Side-chain swaps in a minibinder designed against LrpC

The target is the HTH-type transcriptional regulator LrpC from Bacillales.

Target sequence: MPKHLMNKKLFSYDFNKSEIDEINFKILQELQLEPRLTMTELGRRVGLSSPSVTERVRRLEESEVIKGYSLDLNPAALGLPIGVYIRIRPNSGKLSIIAELALSIPEVVECHRITGEDCFILKVYIPAIDQLDRILDQFLLYGSTTTTIIQSSPVTMKSLPIEEIDENVGK

Starting binder sequence: RTIEIITIYFKGDKRRKVRRTRHAPEDDDTIPTPDQVELDDPDAEYVRIKVIVYDDDGNLISLEVRQPRLRR

The predicted pose of the binder on its target:
Amino acid sequence: MPKHLMNKKLFSYDFNKSEIDEINFKILQELQLEPRLTMTELGRRVGLSSPSVTERVRRLEESEVIKGYSLDLNPAALGLPIGVYIRIRPNSGKLSIIAELALSIPEVVECHRITGEDCFILKVYIPAIDQLDRILDQFLLYGSTTTTIIQSSPVTMKSLPIEEIDENVGK
Amino acid sequence: RTIEIITIYFKGDKRRKVRRTRHAPEDDDTIPTPDQVELDDPDAEYVRIKVIVYDDDGNLISLEVRQPRLRR
């Protein structure tokens, strides 16, 4: 039963996995665990010279397989102890203005278009709960909102579960 | 625990009315959701309903806010 052929626009099965070879997968695995590795040490771990591994990392960056590097900061330690998620159900014709507003608000650290009736989800950090009204006021005329507090985060930013993927030569 | 319920009523983008209640429920009392809060301003076009829970030391432990559009 070829369930993966029900909709050509939905292709979780048909990823082109040959674009990333064994060495590049190992590079990504090492960097996810220790992103501050030197090119010398990364080369040692993957069996390449420093210039060779540097070129491979550069290509991964240019192709946006590596989209960038960031710090995983603790918001509570930096005066932003209150994290919330805000879901927004846009009023008719207000998708663009909501996206523009979310981009303009520094406290909004993530904004995603999602499926369902509440088609925006925002992650927001604030220093005190009385700052929430100022943010919600900006969306008042553009959509209905639902806000919930992040009480804890038992799973935070962690490594993607990447593996070298078997290419089947048969059918 | 202390439950604080704040309801802010709007007409256009202007605040019309703010209601605030605060009480200390018994341990097995339920915390109301914003949808369970009675509204008392029939002229409001929008409302923000905040249900906030503090522990006995005054630390924030729970927050739920709904900001629906009422009718124009």

All structures, and the effect of each sequence change, are computed predictions rather than measurements.

The I61R/R66L/Q67V mutant shows far poorer predicted binding than the parent sequence, meaning the best design so far, here the starting one. All three sites lie on binder strand 4. In the parent, Ile61 makes a backbone hydrogen bond to target Gln151, and Arg66 hydrogen-bonds to target Thr146. Binder Gln67 pairs its backbone with target Thr145, bonds to the backbone of target Leu136 and rests against target Leu140. The mutant cannot be placed reliably on the target, so no single swap can be blamed, and none is kept.

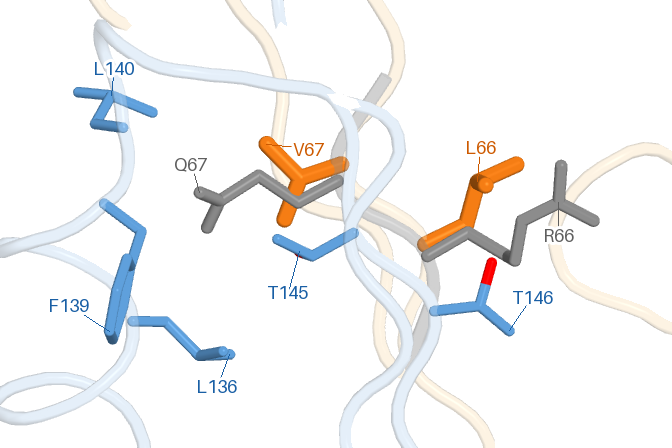
Q67V and R66L near target Leu136, Leu140, Thr145 and Thr146, with old side chains in gray, new ones in orange and target residues in blue. In every panel, a dashed line is a polar contact in that particular model; the description keeps to bonds found in a majority of the models.

Under L63R, predicted binding to the target is far worse. Binder Leu63, on strand 4, sits against target Ile129 and Ile149, whereas the arginine mutant has no dependable binding mode. A charged group is probably costly to bury between these nonpolar side chains. Leucine is retained.

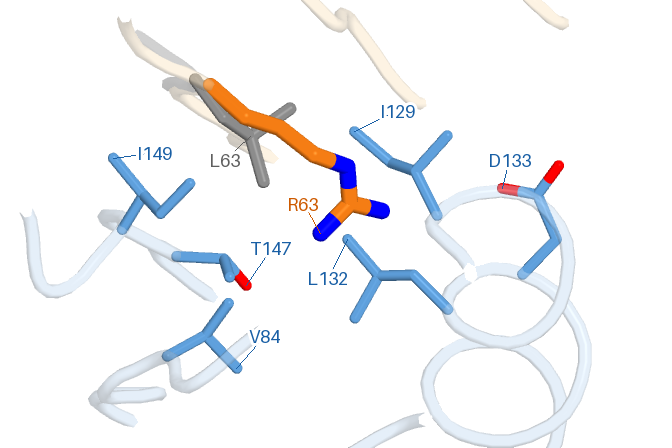
L63R laid onto the parent's pose, near target Val84, Ile129, Leu132 and Ile149.

With K17R, I49V and K50F in place, the binder is predicted to underperform the parent sequence. Binder positions 17 and 49 make no lasting target contact before or after. On strand 3, Lys50 forms a salt bridge with target Asp133, while Phe50 only leans against it. Binder Arg48 also loses its packing against target Asp133, and binder Leu63 against target Ile129. Replacing a carboxylate's partner with a nonpolar ring plausibly contributes, and the swaps are dropped.

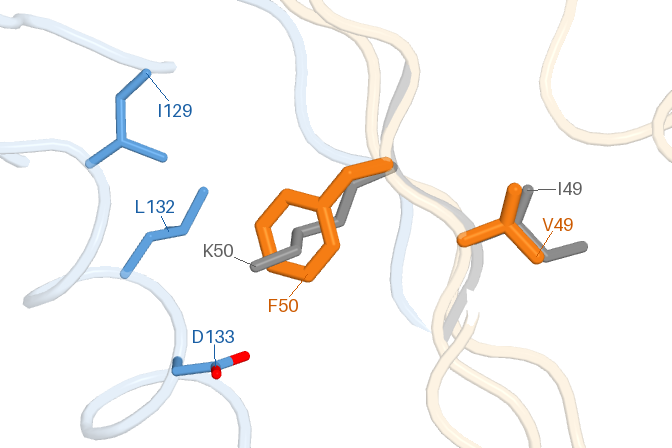
K50F and I49V with target Ile129, Leu132 and Asp133.

The I8V mutant shows essentially unchanged predicted binding. Binder Ile8, on strand 1, only grazes target Asp133, and the shorter valine makes no steady contact. Elsewhere, binder Gln67 gains packing against target Leu136 while binder Leu60 loses target Ile129. The missing methyl group seems to matter little, and the parent sequence stands.

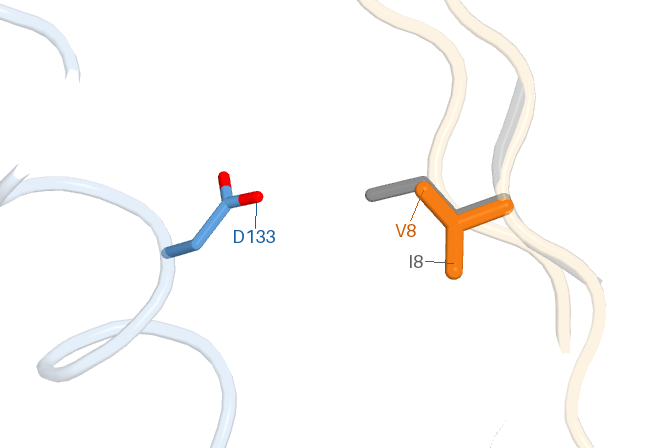
I8V with target Asp133.

Under I61V, modelled binding is largely unaffected. Both residues make the same hydrogen bond from binder strand 4 to target Gln151. That bond involves the backbone, which probably explains why trimming the side chain is tolerated. The swap is not adopted.

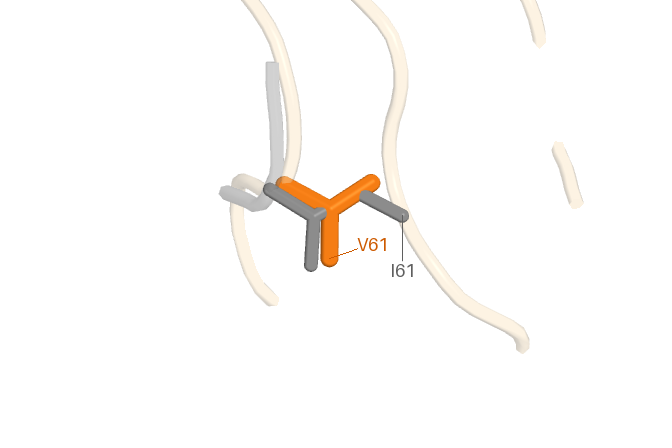
I61V, with no target residue close enough to be drawn.

With F10I, R48Y and I52W in place, the binder is predicted to fall far short of the parent sequence. In the parent, Phe10 on strand 1 covers target Leu140, and Ile52 has no steady target contact. Binder Arg48, on strand 3, lies against target Leu136 and forms salt bridges with target Asp133 and Asp137, a helical turn apart. Tyrosine cannot supply that charge, but with three swaps and no trustworthy complex the cause remains uncertain. All are discarded.

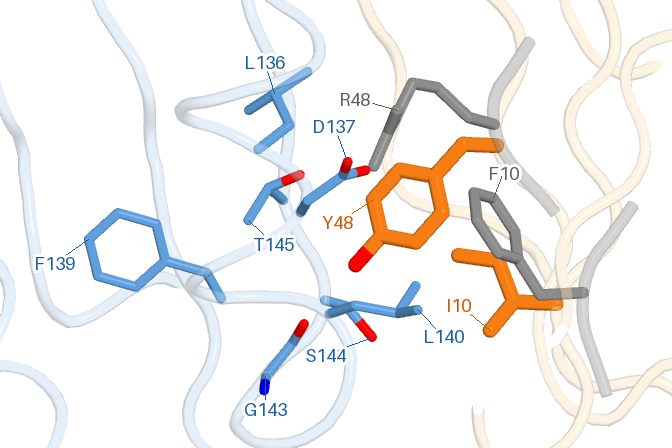
R48Y and F10I laid onto the parent's pose, near target Leu136, Asp137 and Leu140.

The F10Q/Y46E/R48E mutant shows far poorer predicted binding and is rejected. Binder Phe10 and Tyr46, the latter on strand 3, both contact target Leu140 in the parent, and Tyr46 also reaches target Leu141. The mutant finds no convincing position on the target. It removes both rings from these leucines and puts acids near target Asp133 and Asp137, so lost packing and charge repulsion are both likely contributors.

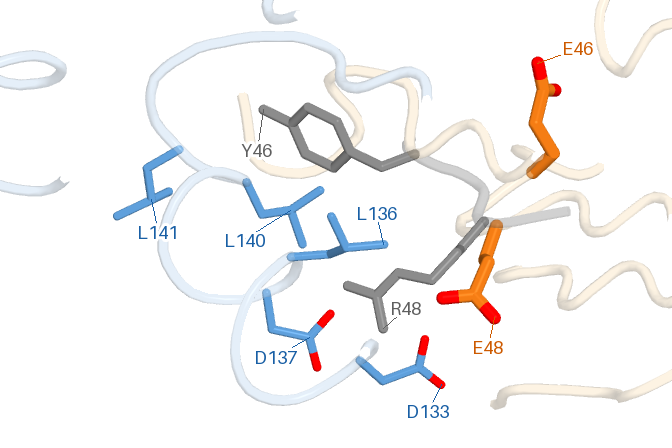
R48E and Y46E with target Asp133, Asp137, Leu140 and Leu141.

Under K50Y, I61L and S62D, predicted binding is better. Binder Tyr50 gives up lysine's salt bridge but hydrogen-bonds to target Asp133 and packs against both it and target Ile129. On binder strand 4, Leu61 keeps the backbone bond to target Gln151, and Asp62, like serine, only brushes target Ile149 and Gln151. Target Asp133 also gains a salt bridge from binder Arg15 and loses packing from binder Arg48. Tyrosine may suit this boundary because its ring meets the isoleucine while its hydroxyl, absent in phenylalanine, serves the acid, although no mutant isolates it. All three swaps enter the parent sequence.

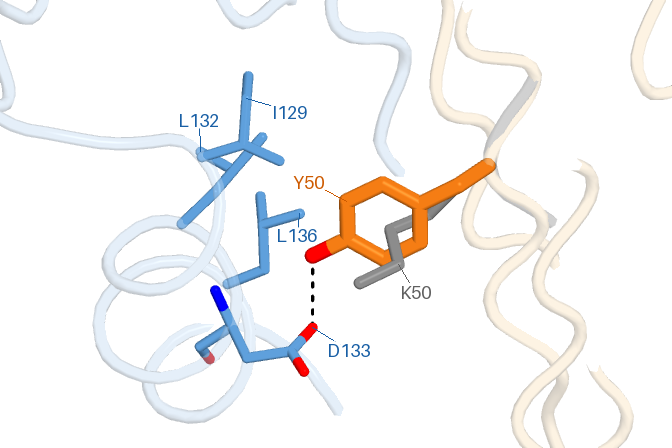
K50Y with target Ile129, Leu132, Asp133 and Leu136.

With Y46R, R48K and D62E in place, the binder is expected to perform far worse than the new parent sequence. No reliable complex emerges. The swaps remove the binder's Tyr46 ring from target Leu140 and Leu141, replace the Arg48 group that spans target Asp133 and Asp137, and lengthen the peripheral Asp62. Lysine keeps arginine's charge but offers fewer hydrogen-bonding options, which may be part of the cost. The swaps are dropped.

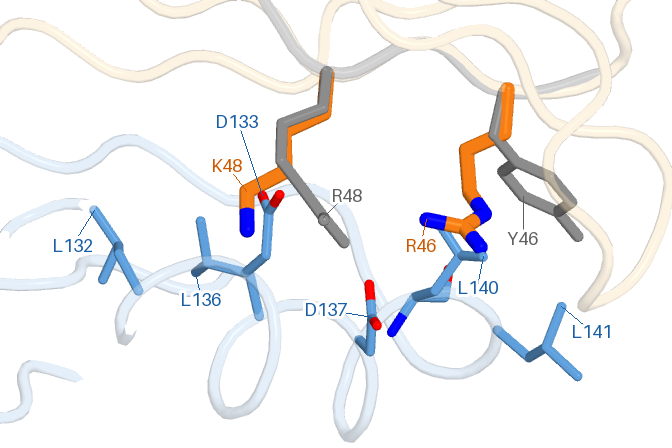
R48K and Y46R laid onto the parent's pose, near target Asp133, Asp137, Leu140 and Leu141.

The D13N/L60F/R66K mutant shows far poorer computed binding. In the binder's loops, Asn13 packs against target Leu141, which aspartate only skimmed, and Phe60 keeps leucine's contacts with target Ile129 and Ile149 but loses target Ile82. Binder Lys66 loses arginine's hydrogen bond and packing with target Thr146. Backbone pairing between binder Leu63 and target Ile149 also disappears. The bulkier ring may disturb the adjoining strand, though the swaps are not separated, and none is kept.

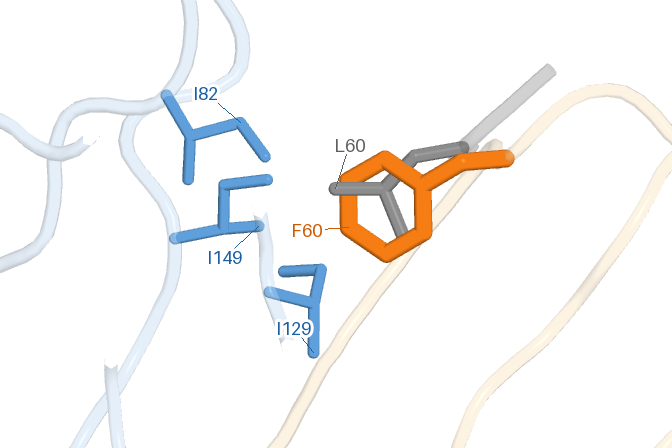
L60F with target Ile82, Ile129 and Ile149.

Under P25D, D62S and V65Q, predicted binding is far worse. Binder Pro25 is a loop residue without steady target contact, and D62S restores the starting serine. Binder Val65, on strand 4, both packs against target Thr147 and pairs with its backbone. A long polar side chain may fit poorly there, but the mutant's placement is too uncertain to confirm this. The parent sequence stands.

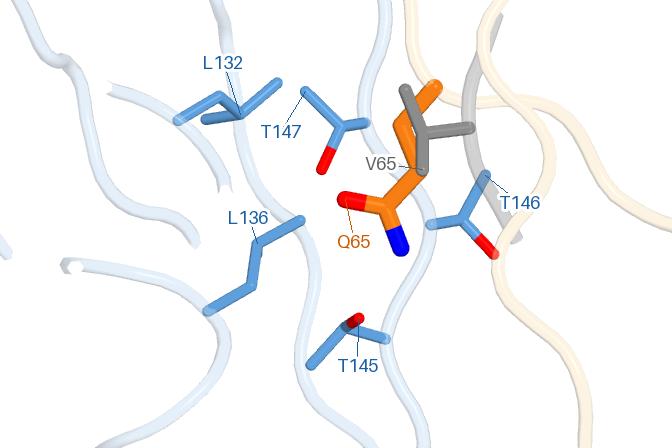
V65Q laid onto the parent's pose, near target Leu132, Leu136 and Thr147.

With R48K, L63M and V65A in place, the binder is predicted to trail the parent sequence by a wide margin. In the parent, Leu63 and Val65 pack and pair with target Ile149 and Thr147, respectively, while Arg48 bridges the two target aspartates. The mutant has no credible docked arrangement. Each swap is chemically mild, but together they may loosen the hold on both the target's helix and its strand. All are rejected.

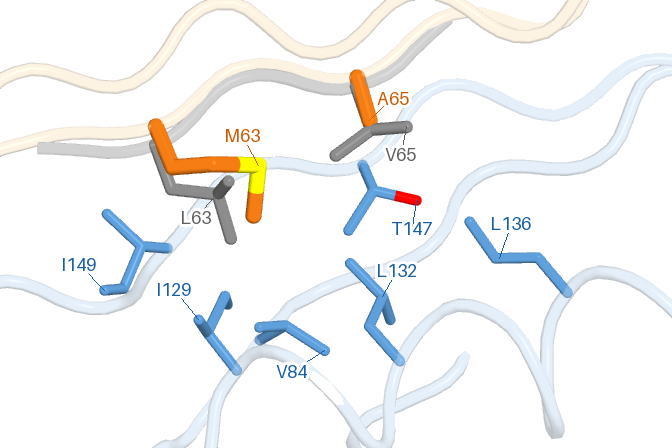
L63M and V65A with target Ile129, Leu136, Thr147 and Ile149.

The R48N mutant shows far poorer predicted binding. Binder Arg48 forms salt bridges with target Asp133 and Asp137 and bonds to the backbone of target Leu136, whereas the short, neutral asparagine scarcely reaches this helix. Hydrogen bonds from binder Tyr50, Leu63 and Arg66 are lost too. New contacts, including binder Phe10 with target Asp137 and binder Val65 with target Leu136, do not compensate. This single swap isolates position 48 and suggests that arginine's reach and charged, multiply bonding tip help organize the wider interface. Arginine stays.

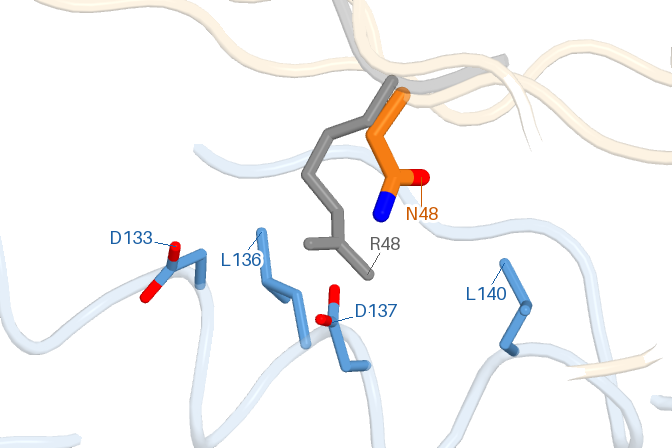
R48N with target Asp133, Leu136, Asp137 and Leu140.

Under P68Y, predicted binding is better. On binder strand 4, proline and tyrosine alike make only glancing contact with target Ser144, while binder Arg66 moves its hydrogen bond from target Thr146 to the backbone of target Thr145. These contacts do not clearly explain the gain. Removing proline may let the strand adopt a more favorable shape. The swap joins the parent sequence.

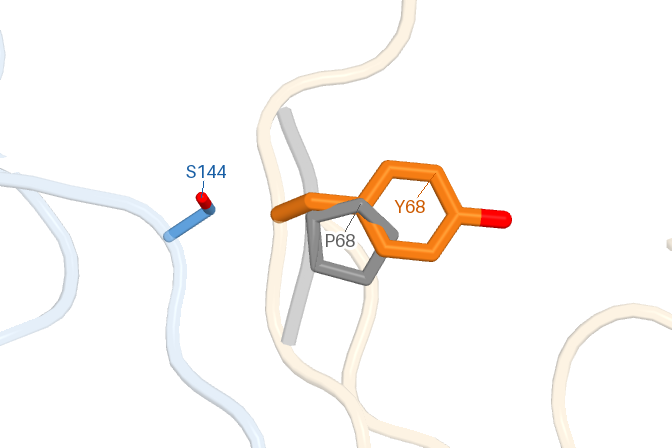
P68Y with target Ser144.

With F10Q, L61M and Y68I in place, the binder is expected to underperform the parent sequence. Binder Gln10 hardly meets target Leu140, which phenylalanine covered. Binder Met61 keeps the backbone bond to target Gln151, and binder Ile68 packs more fully against target Ser144. Binder Arg15 loses its salt bridge to target Asp133, and binder Arg66 trades packing for a hydrogen bond at target Thr146. Reduced nonpolar cover of the leucine is a plausible but unisolated cause. The swaps are dropped.

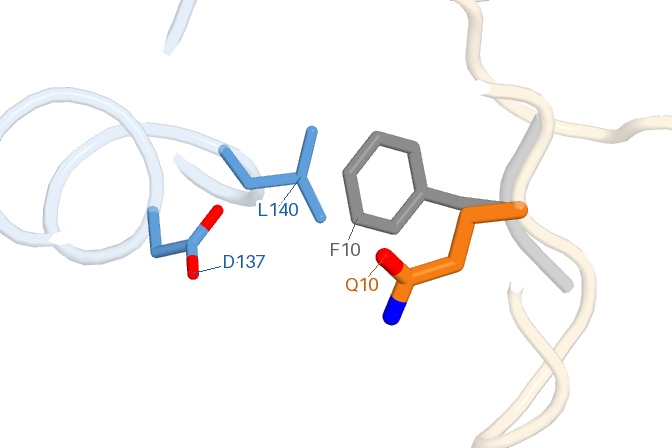
F10Q with target Asp137 and Leu140.

The T7V/T21V/R66E mutant shows about the same predicted binding as the parent sequence, which is retained. Binder positions 7 and 21, on strands 1 and 2, make no steady target contact with either residue. Binder Glu66 loses arginine's bond to target Thr145 and its packing against target Thr146, touching both only lightly. Tolerance of this charge reversal suggests that those contacts are dispensable, and that the earlier losses involving position 66 may owe more to the accompanying swaps.

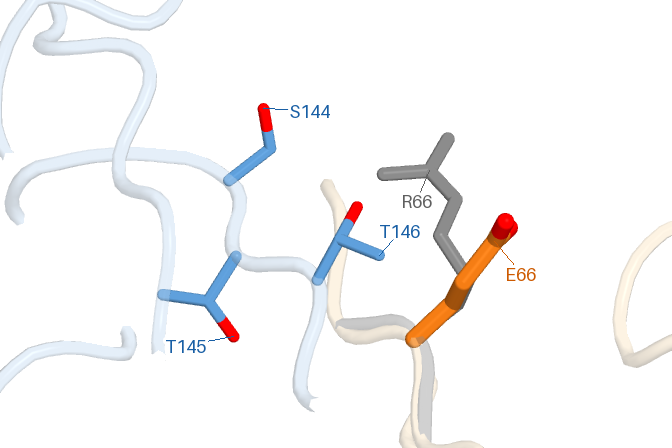
R66E with target Ser144, Thr145 and Thr146.

Under T7V, K11R and K17R, modelled binding is essentially unaffected. These sites on binder strands 1 and 2 have no persistent target contact before or after, which probably accounts for their tolerance. Binder Arg66 regains a hydrogen bond to target Thr146 without evident benefit, and the swaps are not adopted.

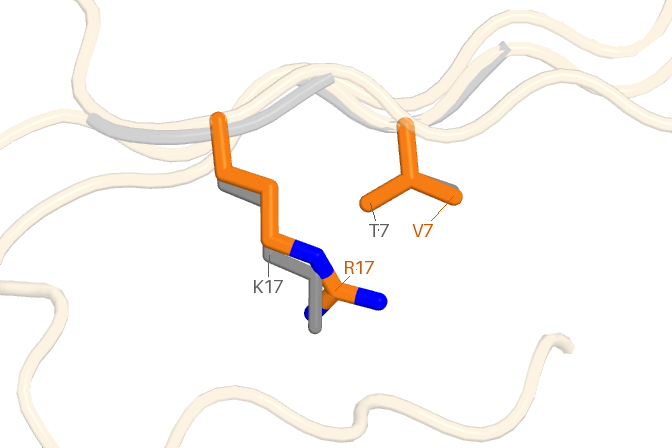
T7V and K17R, with no target residue close enough to be drawn.

The best design overall carries K50Y, I61L, S62D and P68Y. Its interface is modelled with confidence, and its predicted binding is far better than that of the starting design.

Final binder sequence: RTIEIITIYFKGDKRRKVRRTRHAPEDDDTIPTPDQVELDDPDAEYVRIYVIVYDDDGNLLDLEVRQYRLRR

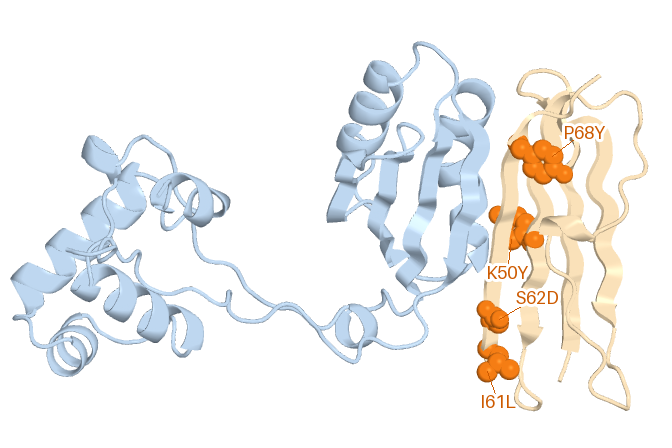
The whole final complex, with the target in pale blue, the binder in pale orange and side chains that differ from the start as orange spheres.

The predictions favor a binder that engages both a partly acidic helix and a neighboring strand of LrpC. Against the helix, the clearest requirement is binder Arg48, which bridges target Asp133 and Asp137 alongside binder Arg15. The favored design also has aromatic Phe10 and Tyr46 over the target's Leu140 and Leu141 patch, and Tyr50 offering a ring to target Ile129 and a hydroxyl to target Asp133, though these preferences rest on combined swaps.

Along the target strand, the predictions favor aliphatic binder residues, with Leu60 and Leu63 at the patch formed by target Ile129 and Ile149, and Val65 against target Thr147. Backbone bonds at binder Leu61, Val65 and Gln67 align the strands, and the glutamine also reaches the target helix. Tyrosine is preferred to proline at binder position 68, while position 66 and the noncontacting sites 7, 11, 17 and 21 appear more permissive. The changes most clearly disfavored are a short, neutral residue at binder position 48 and arginine at 63. Combined mutants also argue against acids facing the target's aspartates, loss of the rings at binder positions 10 and 46, phenylalanine at 50 or 60, and replacement of binder Val65 or Gln67.